Side-chain changes in a minibinder for the nucleoid-associated protein Ccon26_18480

The starting design was a helical minibinder of 92 residues that laid its first and third helices against a largely helical surface of the nucleoid-associated protein Ccon26_18480. All structures and effects described here were predicted by a structural model and, though plausible, have not been verified by experiment.

Target sequence: MFEGFDFSKMGQMLEDVQKQAKQMEEESKNKEFGAKSGGGLVSVRANGSGEILDISIDDSLLEDKESMQILLISAINDVLKSVEADKKNTASRMLGGLASMGIK

Starting binder sequence: SNNASLTEFVFDVVQALRDAIGKMRAGEPEDVIEAAFDRVLEAFERYGLLETALEFIEYIYRNSAPRHHALFRRVLRKLRRLIRRARRRANQ

Folding the sequences together gives this model.
Amino acid sequence: MFEGFDFSKMGQMLEDVQKQAKQMEEESKNKEFGAKSGGGLVSVRANGSGEILDISIDDSLLEDKESMQILLISAINDVLKSVEADKKNTASRMLGGLASMGIK
Amino acid sequence: SNNASLTEFVFDVVQALRDAIGKMRAGEPEDVIEAAFDRVLEAFERYGLLETALEFIEYIYRNSAPRHHALFRRVLRKLRRLIRRARRRANQ
């Protein structure tokens, strides 16, 4: 049988999670994510804050504006999905730690 | 709006949770406590983390006093409904 939820330690643990979130947010700028489209004809990199760091476009696309636009949109959307997934995964781990803090 | 920072998410969830748990410990009426947990669910929904909330609320439920079990069953029913709605939107 589980012991009751430890409310007396909750306040301290909530503060620790808030401090951890601030630290992880600052560190997110050091994370990098990439995506490619068109078999690698377009490549995009972003950091964990969602800032696009680099776009690489193969020369074969320079006179094909429509293909370049399609492949850019695809790669950018994919890399932004990776950034969002990382934010959610990080938040989930922090809150999972908070949920377990109620056990002595 | 959908691009809230990790710090904003954690602060909103923590503040809502402190409020809900405080009301529960103070013996407030169950409708007041339930409304406070509705705000916890809203925080998770705002940041797209409803499925994370499910594990968290289930943990609280299993460790709560029996007198609160009907309340948490209602909260869990609401949460499952919100998750189904969010999944339908993601598939459109």

The binder's first helix ran from target Glu25 to target Phe7, presenting a stripe of hydrophobic side chains along the way. Its third helix covered the target from Lys88 to Ile103. Each candidate carried mutations in the binder and was compared with the running best, initially this design.

The first candidate changed Arg18 to Phe in the first helix and was a poorer predicted binder. Arginine had rested against target Leu14 and hydrogen-bonded to the backbone of target Gly11. A phenyl ring cannot donate that bond, but the model gave no reliable placement from which to confirm a cause.

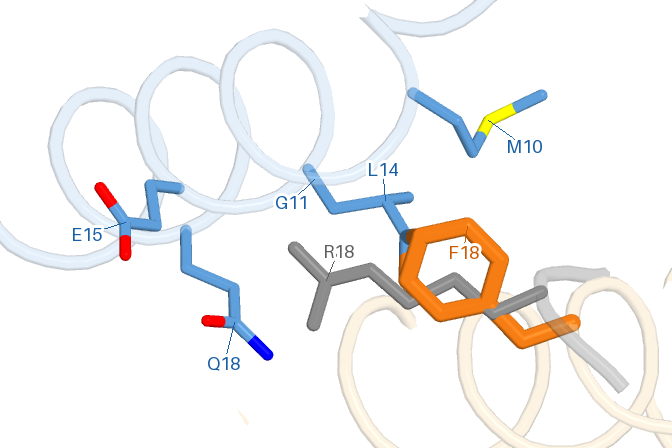
Arg18 to Phe, with the old side chain in gray, the new one in orange, and target residues including Gly11 and Leu14 in blue. Each close-up shows one of several predicted models, with close polar atoms joined by dashes; the description keeps to bonds found in a majority of the models.

Combining Leu6 to Met, Thr7 to Met and Arg18 to Gln gave a candidate that scored below the start. Binder Leu6 had nestled among target Ala21, Thr90, Ala91 and Met94, while Thr7 had hydrogen-bonded to target Glu25. Losing the threonine hydroxyl may have hurt, though the new complex was too uncertain to single out any mutation.

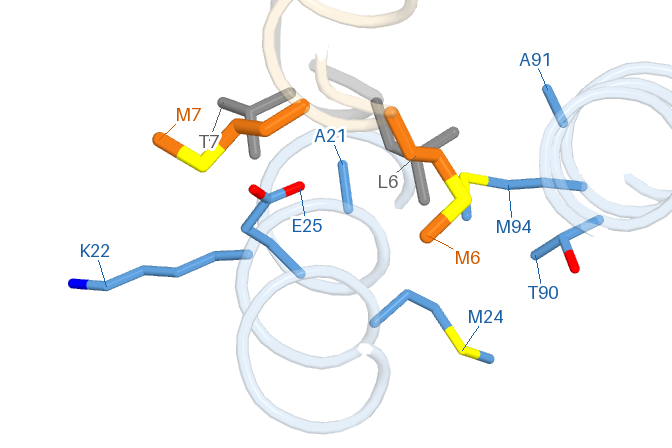
Leu6 to Met and Thr7 to Met near target Ala21, Glu25 and Met94.

Leu6 to Arg, on its own, was expected to give a weaker binder. Its contacts could not be modelled with confidence, but a charged group probably suited leucine's mostly nonpolar surroundings poorly. The start remained the running best.

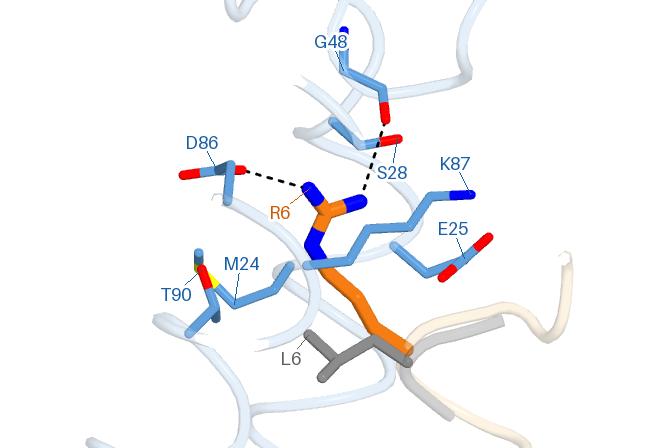
Leu6 to Arg with target Met24, Glu25, Lys87 and Thr90.

Arg25 to Lys, at the far end of the first helix, scored above the start and became the running best. Both side chains lay against target Phe7. Elsewhere, binder Ile60 met target Phe5 and binder Phe44 left target Leu95, shifts that offered no clear explanation for the gain.

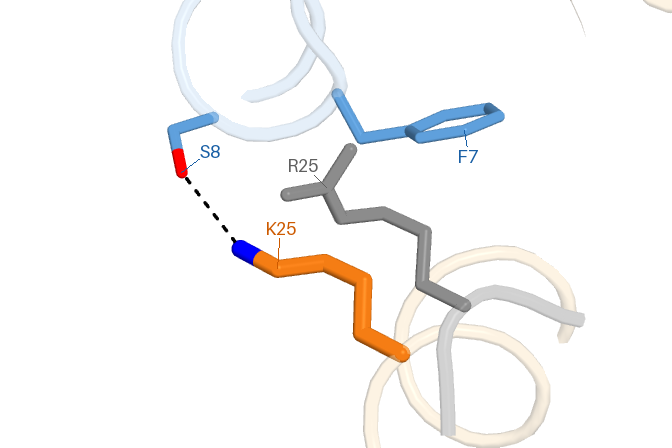
Arg25 to Lys beside target Phe7 and Ser8.

The next candidate joined Phe11 to Asp, Ile21 to Leu and Ile60 to Leu. It was a better predicted binder, and all three were kept. Where phenylalanine had only grazed target Gln18, aspartate formed a hydrogen bond, a plausibly better match for an amide. The leucines preserved contacts with target Phe7 and Phe5, respectively, and binder Phe44 returned to target Leu95. The share owed to each mutation could not be separated.

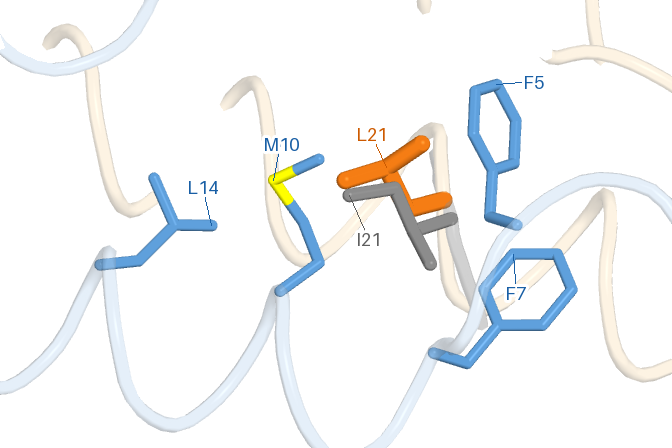
Ile21 to Leu among target Phe5, Phe7, Met10 and Leu14.

With Tyr59 to Met in the third helix, the design was expected to be a stronger binder, and the mutation was carried forward. Tyrosine had by then been touching target Met10 and Gly102, whereas methionine reached target Phe5, Ala99 and Gly102. A flexible nonpolar chain may have fitted this patch more easily than a rigid ring.

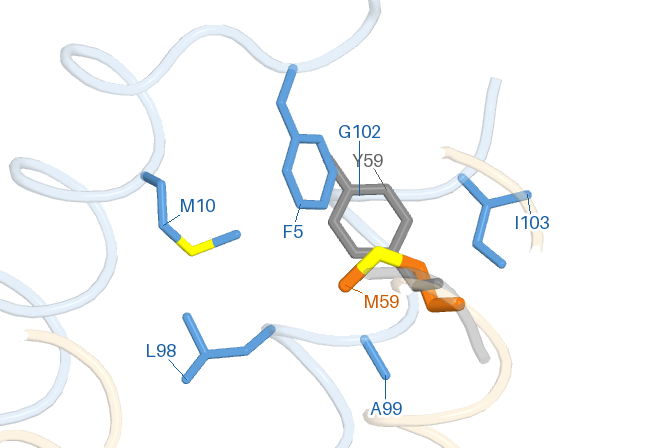
Tyr59 to Met near target Phe5, Met10, Ala99 and Gly102.

Phe9 to Ile, in the first helix, scored above the running best and replaced it. The ring had contacted target Ala91 and Leu95, while isoleucine leaned on target Lys87. Binder Leu6 also picked up target Met24, and the backbone of binder Gly48 hydrogen-bonded to target Lys88. The smaller side chain perhaps let the surrounding surfaces settle together.

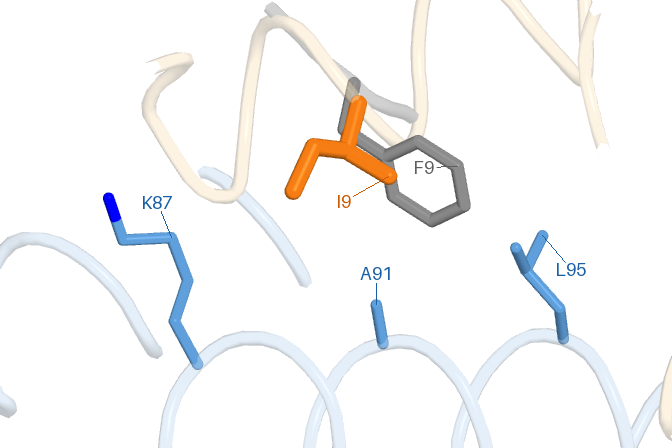
Phe9 to Ile with target Lys87, Ala91 and Leu95.

Gln15 to Asn scored about level with the running best and was not kept. Asparagine added a hydrogen bond from the first helix to target Gln18, where glutamine had no lasting partner. Such a bond may gain little when it merely replaces bonds to water.

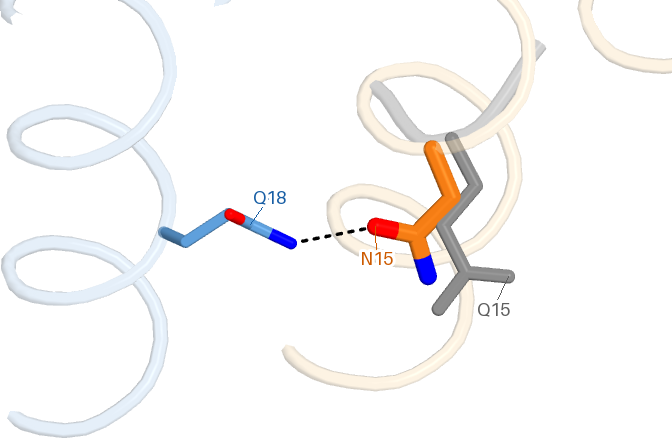
Gln15 to Asn beside target Gln18.

Asn91 to His, in the fourth helix, left the prediction essentially unchanged and was set aside. Neither residue made a persistent contact with the target.

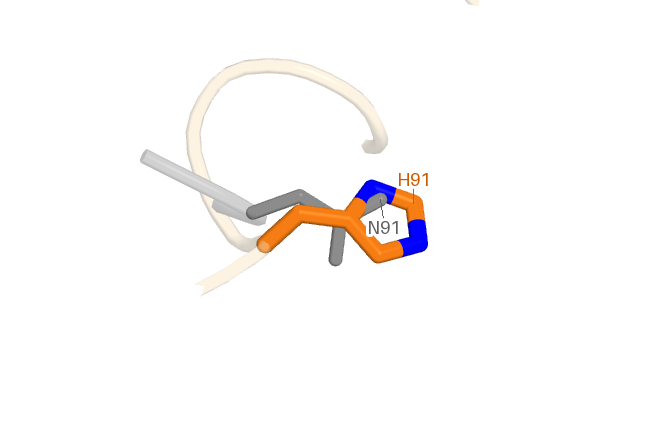
Asn91 to His, with no target residue near enough to be drawn.

A loop mutation, Ser64 to Ala, also made no appreciable difference and was dropped. Serine had touched target Phe5, while alanine only brushed target Phe2, suggesting that the serine contact contributed little.

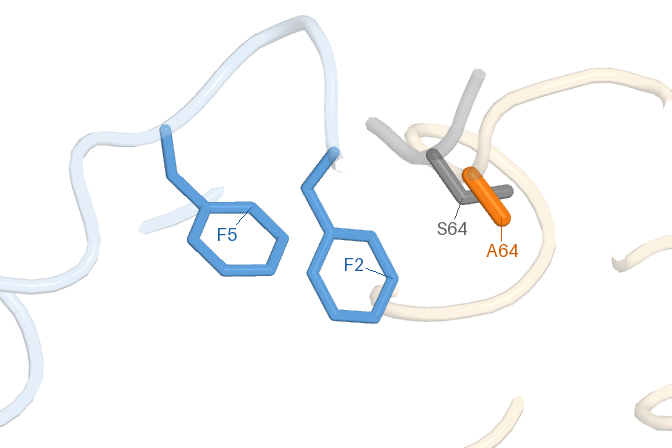
Ser64 to Ala near target Phe2 and Phe5.

Thr7 to Ser gave a comparable predicted binder, so threonine stayed. Serine preserved the contact with target Lys22 and both the backbone and side-chain hydrogen bonds to target Glu25. With the hydroxyl in place, threonine's methyl group appeared dispensable.

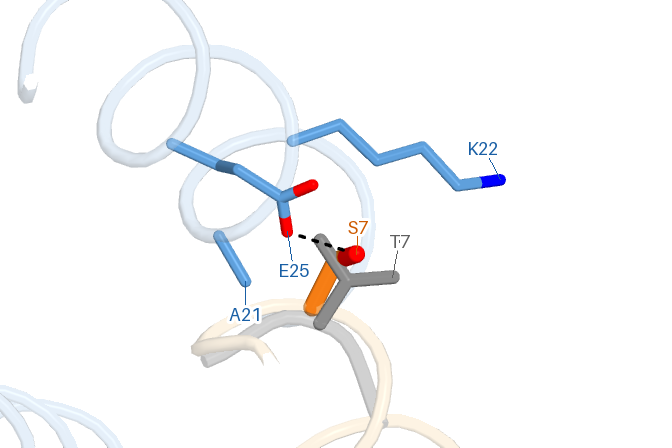
Thr7 to Ser with target Ala21, Lys22 and Glu25.

Met59 to Arg scored on a par with the running best and was not adopted. Arginine gave up target Gly102 but stayed against target Ala99 and hydrogen-bonded to its backbone, while binder Asn63 reached target Ile103. Since methionine had outscored tyrosine, a long, flexible chain seemed to matter more here than charge.

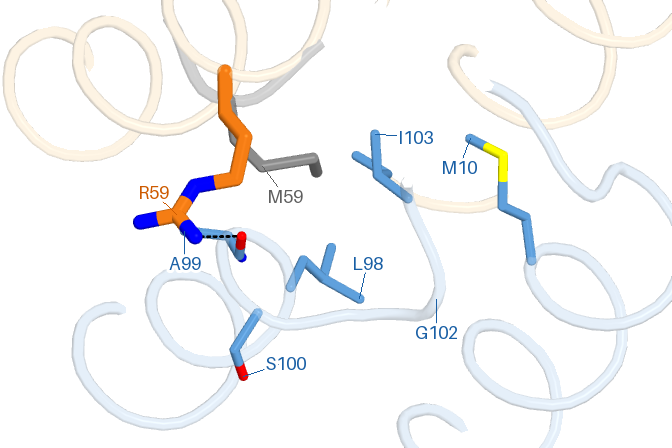
Met59 to Arg near target Ala99, Gly102 and Ile103.

For Arg62 to Tyr, in the third helix, the prediction hardly moved, and the running best stood. Arginine had only skimmed target Ile103 and tyrosine found no regular partner, so little was apparently at stake.

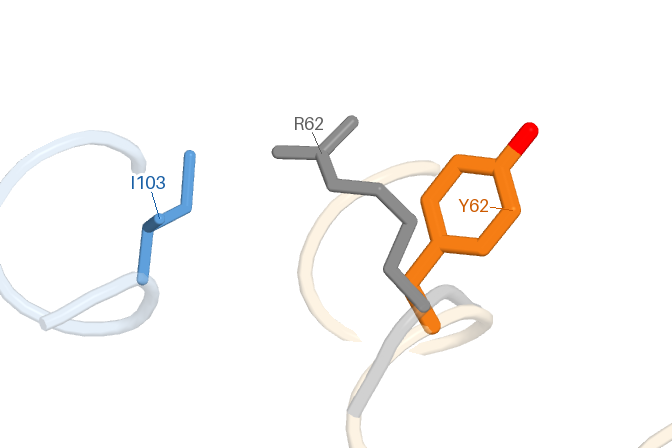
Arg62 to Tyr beside target Ile103.

Ser5 to Asp, Val10 to Leu and Leu49 to Tyr together made a far poorer predicted binder, which was discarded. Serine's hydrogen bond to target Glu25 gave way to two negative charges close together. Leucine at position 10 lost target Gln18 and extended to Ala91 and Leu95, and the tyrosine also reached target Ala91. Binder Ala4 and Ile9 both lost hold of target Lys87. Charge repulsion was a likely contributor, but the added bulk could also have shifted the fit.

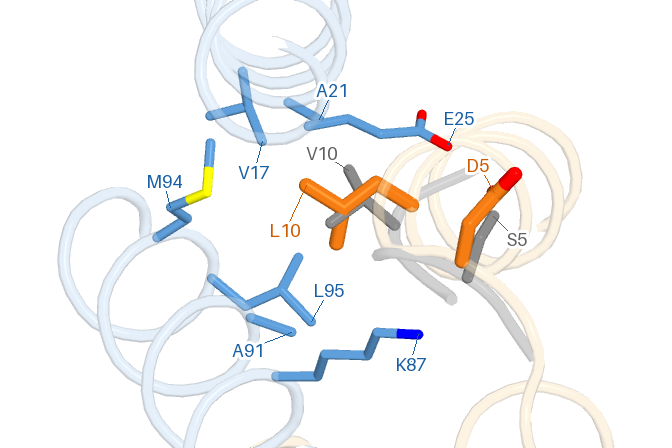
Val10 to Leu and Ser5 to Asp with target Val17, Ala21, Glu25 and Leu95.

A candidate carrying Arg18 to Tyr, Leu60 to His and Asn63 to Leu scored far below the running best and was not retained. Tyrosine lay against target Gly11 and Leu14 but lacked the hydrogen bond that arginine now made to target Gln18. Binder positions 60 and 63, both previously seated on target Phe5, were left with only glancing contacts. Either region could have accounted for the loss.

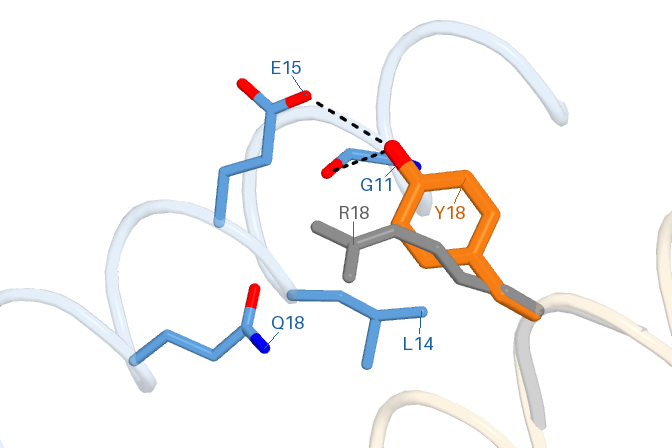
Arg18 to Tyr near target Gly11, Leu14 and Gln18.

Tyr47 to His, Ile57 to Met and Asn63 to Ser together scored much like the running best, which stayed in place. Position 47 remained at the fringe of target Lys88, position 57 still had no stable contact, and serine took over asparagine's contact with target Phe5.

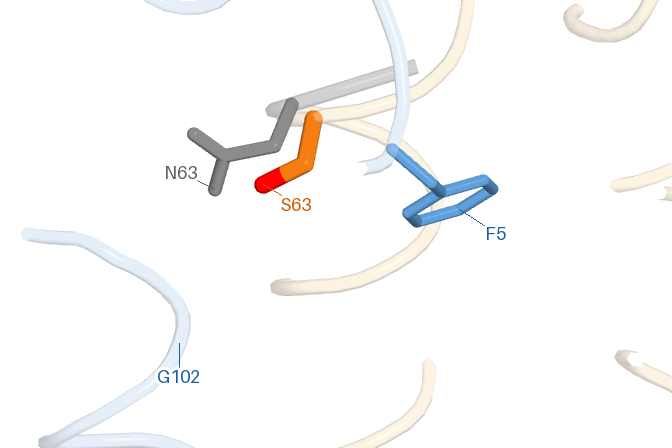
Asn63 to Ser with target Phe5 and Gly102.

The best design overall carried Phe9 to Ile, Phe11 to Asp, Ile21 to Leu, Arg25 to Lys, Tyr59 to Met and Ile60 to Leu. It was expected to be a much stronger binder than the start, and its interface was modelled with confidence.

Final binder sequence: SNNASLTEIVDDVVQALRDALGKMKAGEPEDVIEAAFDRVLEAFERYGLLETALEFIEMLYRNSAPRHHALFRRVLRKLRRLIRRARRRANQ

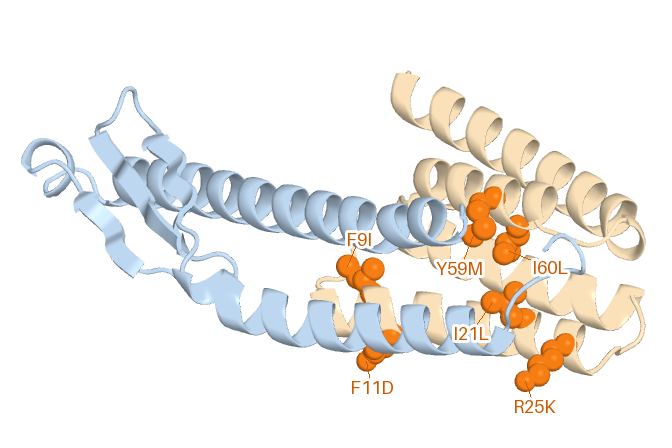
The final complex, with the target in pale blue, the binder in pale orange and the side chains that differ from the start as orange spheres.

Against this target, the predictions favored a hydrophobic face edged with hydrogen bonds. Binder Leu6, Val10, Val13, Val14, Leu17, Leu21 and Met24 formed the nonpolar stripe of the first helix, while Phe56 and Leu60 covered target Met10, Leu98 and Phe5, although several of these were never varied. Single mutations favored isoleucine over phenylalanine at binder position 9, lysine over arginine at 25, and a long, flexible methionine or arginine at 59. At the polar edge, the preferred designs had small hydroxyl side chains at 5 and 7 facing target Glu25, with Asp11 and Arg18 facing target Gln18.

The predictions argued against arginine at binder position 6 and phenylalanine at 18, and every candidate that replaced Arg18 scored lower. Evidence from combined mutations alone also suggested avoiding a negative charge beside target Glu25, extra bulk at binder positions 10 and 49, and changes at 60 and 63 that loosen the contact with target Phe5.